# Swapping side chains on a minibinder against a thioredoxin-like protein

Our target was a thioredoxin-like fold domain-containing protein from Eubacteriales: MKPLLMFKLKYCGYCRRVEKYLEEIFAEKPHYRQIPLEIVDEAKEPERSRKYDYYYVPTFFLGDVKLHEGAMDRFQVEQVLEMAWQSSQSQEQSV

We began with this 89-residue minibinder: MKIFEKLRSLVIDYYEERREGEYLPSAFMRALELVIEEVLEVVAKEYPDLAEELDEAFMNLMDADMKTLEREYNEFMDVFDEAKELVAN

Predicted starting complex, target first:
């Protein structure tokens, strides 16, 4: 199953806002905690980050597919989680 | 000191773009991060409490929304100017 990746930078206020939305959504919809989410700090992992094609942070990828790039409201964060959730459920059916 | 003027220039650019509602690319934000961290290190050598104040003011500016952006910018620049004066002397 492909991970959901979130690319960020330490001083990115939009990124911090998304991280707060994630905490709120996980509390409301605990099943999303099963999504393999990785938060990738671009400054700490520059070689990994260079493998992905994005220009703004925050940016979400599901595997190789960009789901969102740039600032997000709470609804958009929830849509990204639902897309990752649906993908993970489809993959589990293949066994 | 060159690093202080570089930080000033980047923060002004950040503020002006944010006022216009524009996004700053991750490459710009990464450059800004490197410069603020170097300035914080320089200030902290002799003025650790001021470095903490400067770091907090910078984070408040980075977290600002359109309603608070100008206030947080002005507060950051006040602390920055104090730090620059003290390090220059």
């Amino acid at each position: 199953m492909k991970p959901l990746l979130m690319f960020k930078l330490k001083y990115c206020g939009y990124c911090r806002r998304v991280e707060k939305y994630l905490e709120e959504i996980f509390a409301e919809k605990p099943h999303y905690r099963q999504i393999p989410l990785e938060i990738v700090d671009e400054a700490k992992e520059p070689e990994r980050s260079r493998k992905y094609d994005y220009y703004y942070v925050p940016t979400f990828f599901l595997g190789d597919v960009k789901l969102h790039e740039g600032a997000m409201d709470r609804f958009q964060v929830e849509q990204v989680l639902e897309m990752a959730w649906q993908s993970s459920q489809s993959q589990e059916q293949s066994v | 000191m060159k690093i202080f003027e570089k930080l000033r220039s980047l923060v002004i650019d950040y503020y002006e773009e944010r006022r216009e509602g524009e996004y700053l690319p991750s490459a710009f934000m990464r450059a800004l991060e490197l410069v603020i961290e170097e300035v914080l290190e320089v200030v902290a050598k002799e003025y650790p409490d001021l470095a903490e104040e400067l770091d907090e003011a910078f984070m408040n500016l980075m977290d600002a929304d359109m309603k608070t952006l100008e206030r947080e910018y002005n507060e950051f620049m006040d602390v920055f100017d104090e730090a620059k004066e003290l390090v220059a002397n």

The site lay mostly in target loops, around L9 to C12, E42 and A43, Y54 to P58, and G70 and A71, with a helical stretch contributing Y14 and R16. The binder faced it with helix 2, the loop leading into that helix, and helix 3.

Every structure and outcome here came from computational prediction, with nothing measured at the bench. Each mutant was made from the best design so far, the parent, and compared with it.

## A31E/E33N

Both swaps sat in binder helix 2, where A31 had no steady target contact and E33 rested against target Y11. The mutant was predicted to bind better and became the parent.

N33 kept that contact, reached target L9 and hydrogen bonded to the backbone of target K10 and Y11, while E31 stayed uninvolved. Elsewhere, binder D55 gained a hydrogen bond to target Y11, and S26 lost one to target E42. A short amide plausibly suited this stretch of backbone, though neither swap was tested alone.

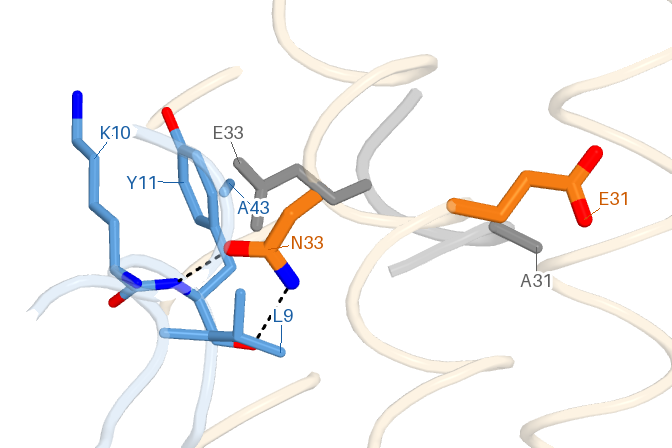
E33N and A31E with target L9, K10, Y11 and A43, showing old side chains in gray, new ones in orange and target residues in blue. Here and below, any dashes link polar atoms that lie close in one sampled model; some don't hold up in repeat predictions, and the text doesn't count them.

## P25L

P25, in the binder loop just before helix 2, only grazed target Y55 and Y56. Leucine there was predicted to bind far worse, and no reliable pose emerged. With so little direct contact to lose, the likely explanation was that proline's rigid ring had helped shape the entry into the helix.

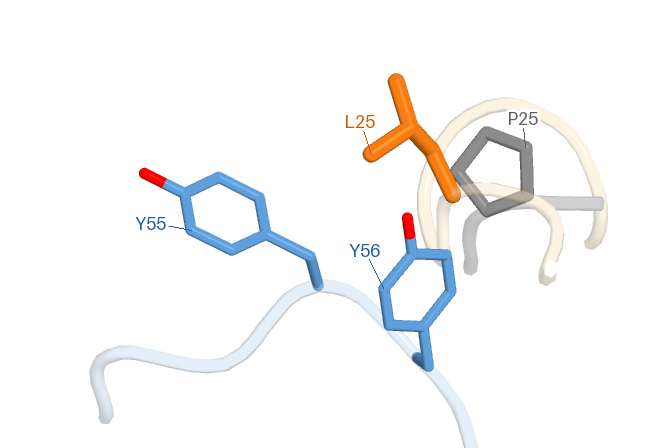
P25L beside target Y55 and Y56.

## S26Y/I36V/D55W/M59F

In helix 2, S26 hydrogen bonded to the backbone of target Y55 and lay against target Y56 and V57, while I36 touched target Y11. In helix 3, D55 hydrogen bonded to that same Y11, and M59 met target Y11 and R16.

Together the swaps were predicted to be very harmful, and the binder could not be placed with confidence. Tyrosine may have crowded the close backbone approach at position 26, but any of the four could have contributed.

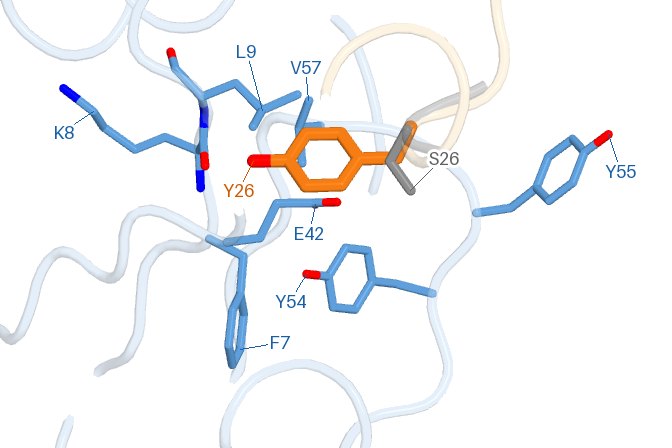
S26Y laid onto the parent's pose, among target F7, K8, L9, E42, Y54, Y55 and V57.

## N33L

Binder N33 touched target L9 and Y11 and bonded to the backbone of target K10 and Y11. This mutant was predicted to bind far worse, with no trustworthy pose. Leucine offered a similar size but no polar group, which suggested that the hydrogen bonds mattered.

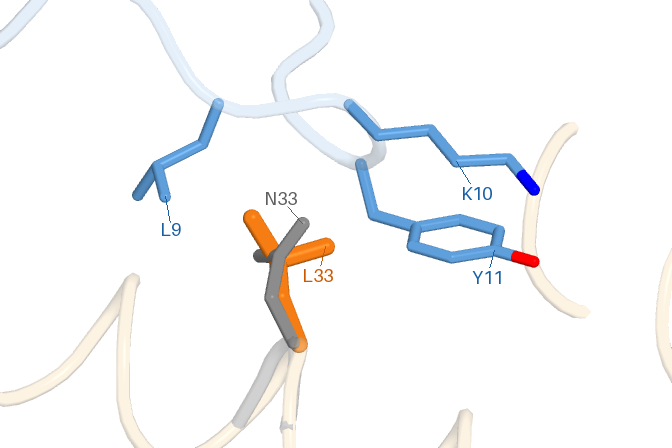
N33L overlaid on the parent's pose, with target L9, K10 and Y11.

## R30L

R30, in helix 2, lay against target L9, E42 and A43 and formed a salt bridge with that glutamate. The swap was predicted to be helpful and was carried forward.

L30 touched the same residues without the salt bridge. A compact nonpolar side chain probably suited target L9 and A43 better, and exposed charge pairs often repay little of the cost of shedding water.

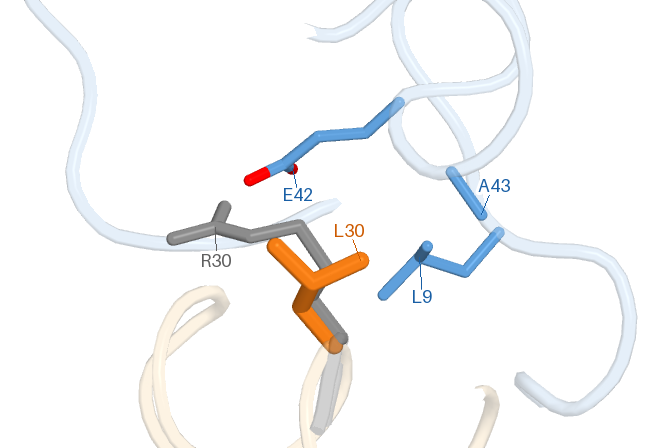
R30L against target L9, E42 and A43.

## M29F/E37A

Also in helix 2, M29 brushed target L9 and Y11, while E37 formed a salt bridge with target K10 and touched target Y11. The pair was predicted to be very harmful, leaving no dependable pose to inspect. Alanine could not keep the salt bridge, and a rigid ring may have fitted poorly at 29, but those effects could not be separated.

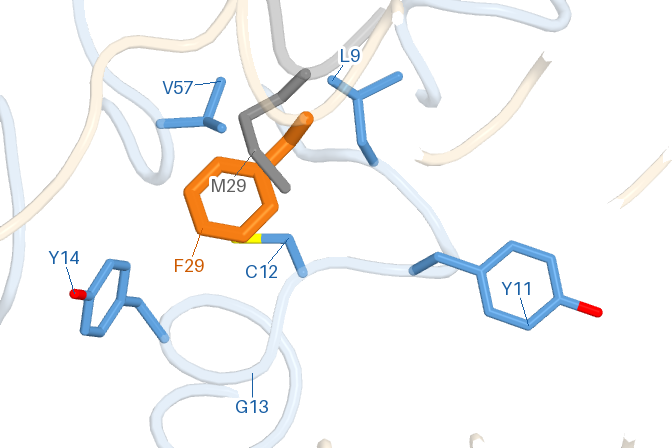
M29F among target L9, Y11, C12, G13, Y14 and V57.

## N33Q/I36F

Binder N33 held the target backbone at K10 and Y11, and I36, one turn along, leaned on target Y11. The mutant was predicted to bind worse.

Both new residues touched that tyrosine, but Q33 lacked the backbone hydrogen bonds and the contact with target L9. Binder E37 also lost its salt bridge to target K10. Glutamine's extra carbon may have misplaced the amide, or the larger F36 may have nudged the helix away.

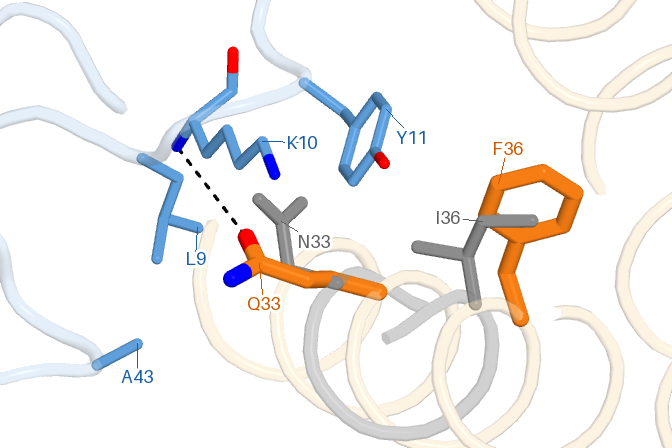
N33Q and I36F with target L9, K10, Y11 and A43.

## L30M/D55E/F58Y/D63M

Binder L30 covered target L9, E42 and A43. Along helix 3, D55 hydrogen bonded to target Y11, F58 rested on it, and D63 formed a salt bridge with target R16. This combination was predicted to bind far worse.

M30 kept its neighbours, E55 and Y58 touched target Y11, and M63 spread over target G13, R16, R17 and K20. However, the hydrogen bond from position 55 disappeared, as did the salt bridges to target R16 and K10. Broader contact apparently did not make up for those polar losses.

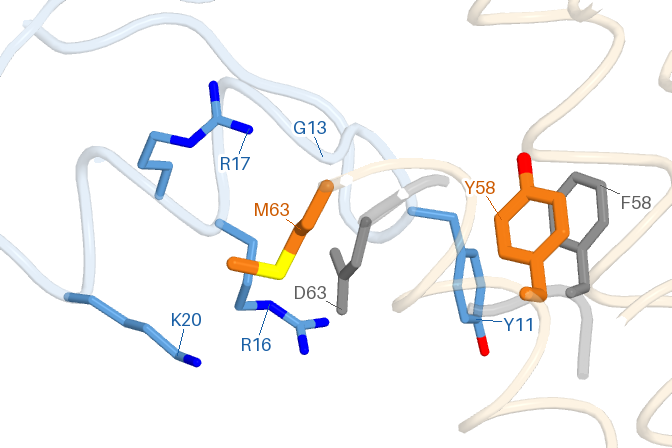
D63M and F58Y with target Y11, G13, R16, R17 and K20.

## M1G/S26A/D55E/M59F

M1, at the binder's tip, had no steady target contact. S26 bonded to the backbone of target Y55, D55 bonded to target Y11, and M59 touched target K10, Y11 and R16. Predicted to bind better, this mutant became the parent.

A26 kept the backbone-to-backbone bond and added contact with target Y54. E55 retained the hydrogen bond and gained a salt bridge to target K10, perhaps through its longer reach. F59 lay against target Y11 and R16, G1 stayed free, and binder E37 gained a hydrogen bond to target Y11. The richer polar network was a plausible cause, though no single swap could claim the gain.

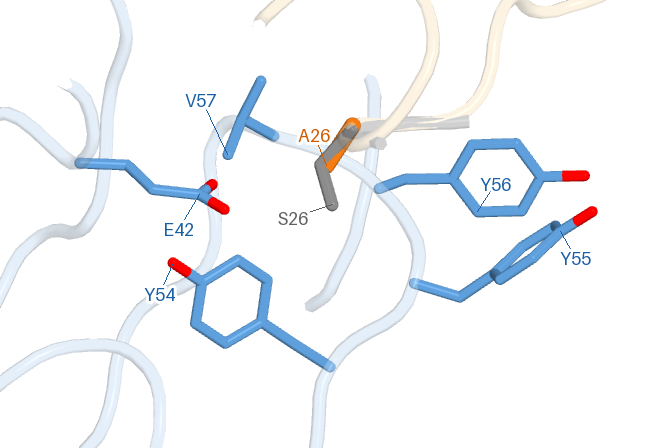
S26A beside target E42, Y54, Y55, Y56 and V57.

## L24P/E82R

L24, in the binder loop, skimmed target Y56, and E82, in helix 4, made no lasting contact. The swaps were predicted to be harmless but brought no gain, so the parent stayed.

P24 still skimmed the tyrosine and R82 found no partner. Binder Y23 lost its packing against target Y56 and A71, hinting that this edge tolerated some loosening.

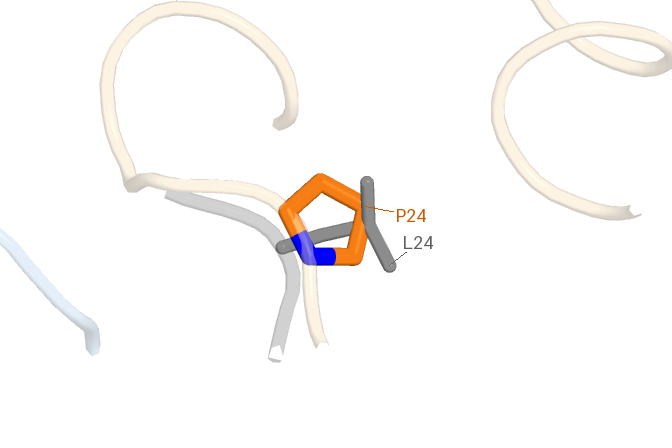
L24P, with no target residue near enough to draw.

## L30R/L40V

In helix 2, L30 sat against target L9, E42 and A43, and L40 just reached target Y11. This mutant was predicted to bind far worse.

R30 regained the salt bridge to target E42 but lost leucine's packing. V40 made no steady contact, and binder E37 let go of target K10 and Y11. That agreed with the earlier preference for leucine at 30, although shortening residue 40 may have added to the damage.

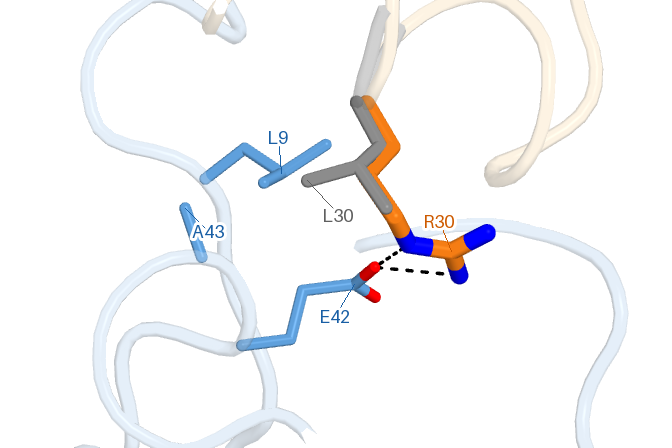
L30R against target L9, E42 and A43.

## L24Y/L30M/F58L/D63N

Binder L24 grazed target Y56, L30 covered the patch around target L9, F58 touched target Y11, and D63 paired with target R16. The set was predicted to be very harmful.

The first three positions kept similar contacts, but neutral N63 lost the salt bridge and only brushed target G13 and R16. Binder N33, though unchanged, lost its bonds to the target backbone. Again, lost polar contacts were a likely cause.

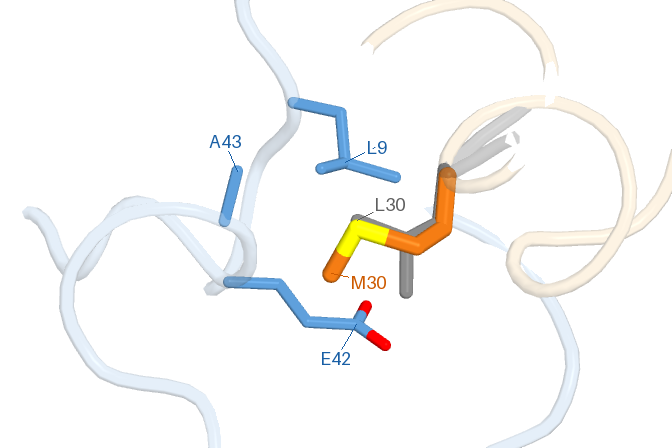
L30M beside target L9, E42 and A43.

## Y23E/L24N/N33E/L34M

In the binder loop, Y23 lay across target Y14, Y56, G70 and A71 and bonded to that alanine's backbone. L24 and L34 lightly touched target Y56 and A43 respectively, and N33 held the backbone of target K10 and Y11. The mutant was predicted to bind far worse.

E33 preserved asparagine's contacts, M34 changed little, and N24 settled against target Y56. But E23 managed only a hydrogen bond to target Y14, and binder A26 lost its backbone bond to target Y55. That pointed toward the loop as the likelier source of trouble.

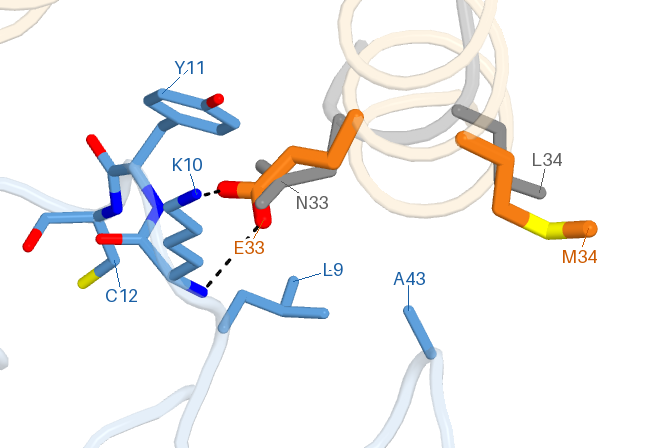
N33E and L34M with target L9, K10, Y11, C12 and A43.

## Y23Q

Here only Y23 changed, the binder residue spanning target Y14, Y56, G70 and A71. Glutamine was predicted to bind about as well, and the parent was retained.

Q23 kept most of the packing and hydrogen bonded to the backbone of target V57 and A71. An aromatic ring therefore seemed dispensable when a neutral amide could do similar work.

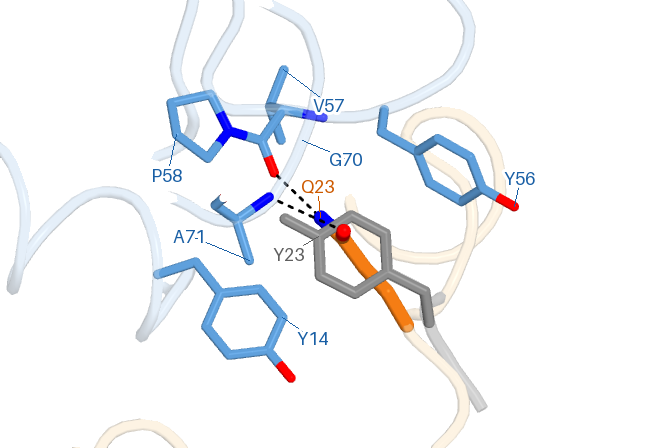
Y23Q among target Y14, Y56, V57, P58, G70 and A71.

## V43T

Binder V43, in helix 2, had no steady target contact. The swap was predicted to be harmless, without benefit, and was not kept. Threonine, similar in shape, also stayed off the interface, which probably explained the result.

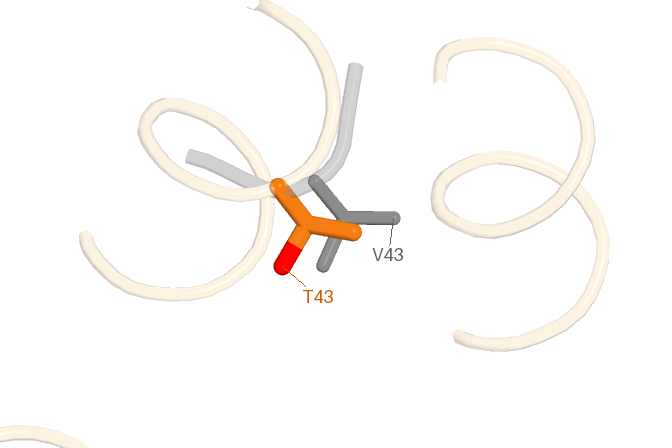
V43T, with no target residue within drawing range.

## E16R

Binder E16, in helix 1, did not engage the target. Reversing its charge was predicted to leave binding about the same, so the parent stood. The arginine found no partner either, presumably lying too far from the site.

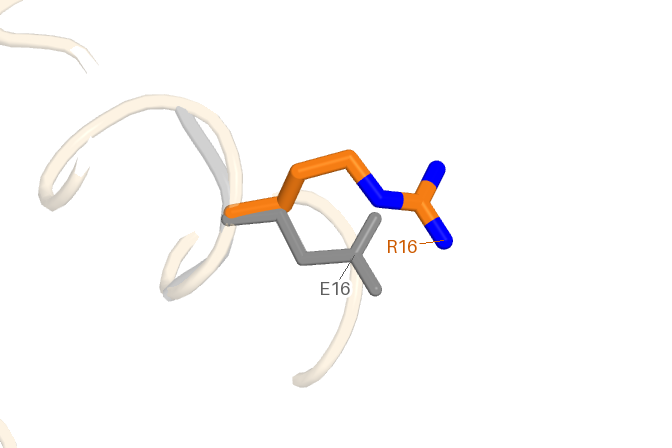
E16R, with no target residue close enough to show.

## A26F/L34I/E55P/F58L

Binder A26 nestled against target Y54, Y56 and V57, and L34 grazed target A43. E55 bonded to target K10 and Y11, with F58 against the same tyrosine. These swaps were predicted to be very harmful.

F26 kept the backbone bond to target Y55, so a ring could fit there in the model. I34 lost contact, L58 only brushed target Y11, and P55 lost its polar bonds. A weaker hold on that target loop, perhaps with proline straining helix 3, may have outweighed a new salt bridge from binder E56 to target R16.

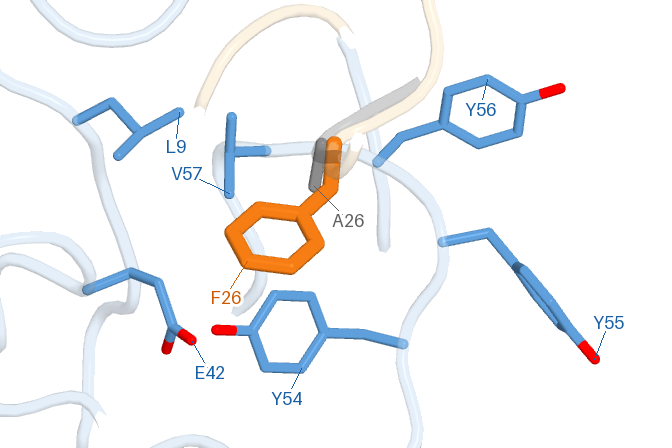
A26F among target L9, E42, Y54, Y55, Y56 and V57.

## E37K/L40A

Binder E37 paired with target K10 and hydrogen bonded to target Y11, which L40 lightly touched. The mutant was predicted to bind worse.

Neither new residue made steady contact. Lysine was probably repelled by target K10, although the smaller side chain at 40 could have shared the blame.

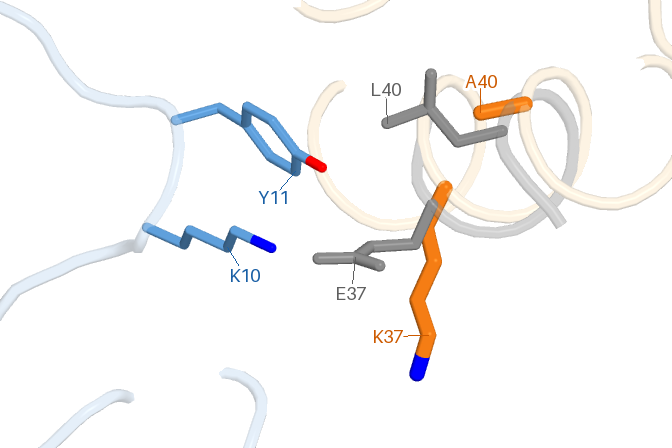
E37K and L40A beside target K10 and Y11.

## The design carrying M1G/S26A/R30L/A31E/E33N/D55E/M59F

The best design had a confidently modelled interface and was predicted to bind far better than the start: GKIFEKLRSLVIDYYEERREGEYLPAAFMLELNLVIEEVLEVVAKEYPDLAEELEEAFFNLMDADMKTLEREYNEFMDVFDEAKELVAN

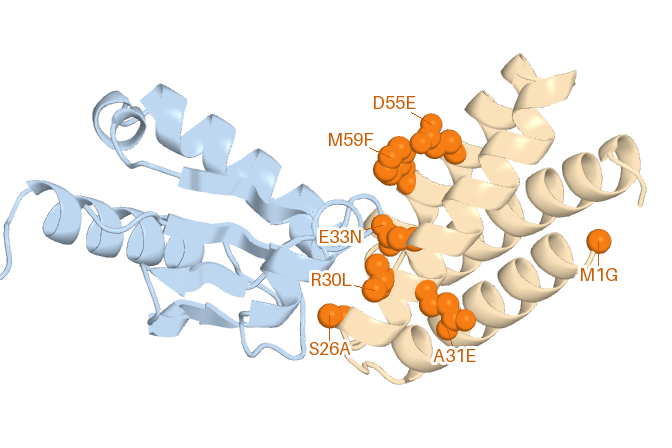
The whole final complex, with the target in pale blue, the binder in pale orange and side chains that differ from the start as orange spheres.

So what did this target want? The predictions favored surrounding target Y11 with nonpolar side chains, supplied by binder I36, F58, F59 and M62, while M29 rested on target C12. They also favored polar anchors: asparagine at binder position 33 for the target backbone, glutamates at 37 and 55 for target K10 and Y11, and aspartate at 63 for target R16.

Toward the start of helix 2, the favored binder had leucine at 30, proline at 25, and a small residue at 26 with its backbone bonded to target Y55. Position 23 accepted tyrosine or glutamine, and swaps at binder positions 16, 43 and 82 made little difference.

The clearest things to avoid, from single swaps, were leucine at 25 or 33 and arginine in place of leucine at 30. Less certainly, because the swaps came in groups, the predictions disfavored large rings at 26 and losing the acids at 37, 55 or 63.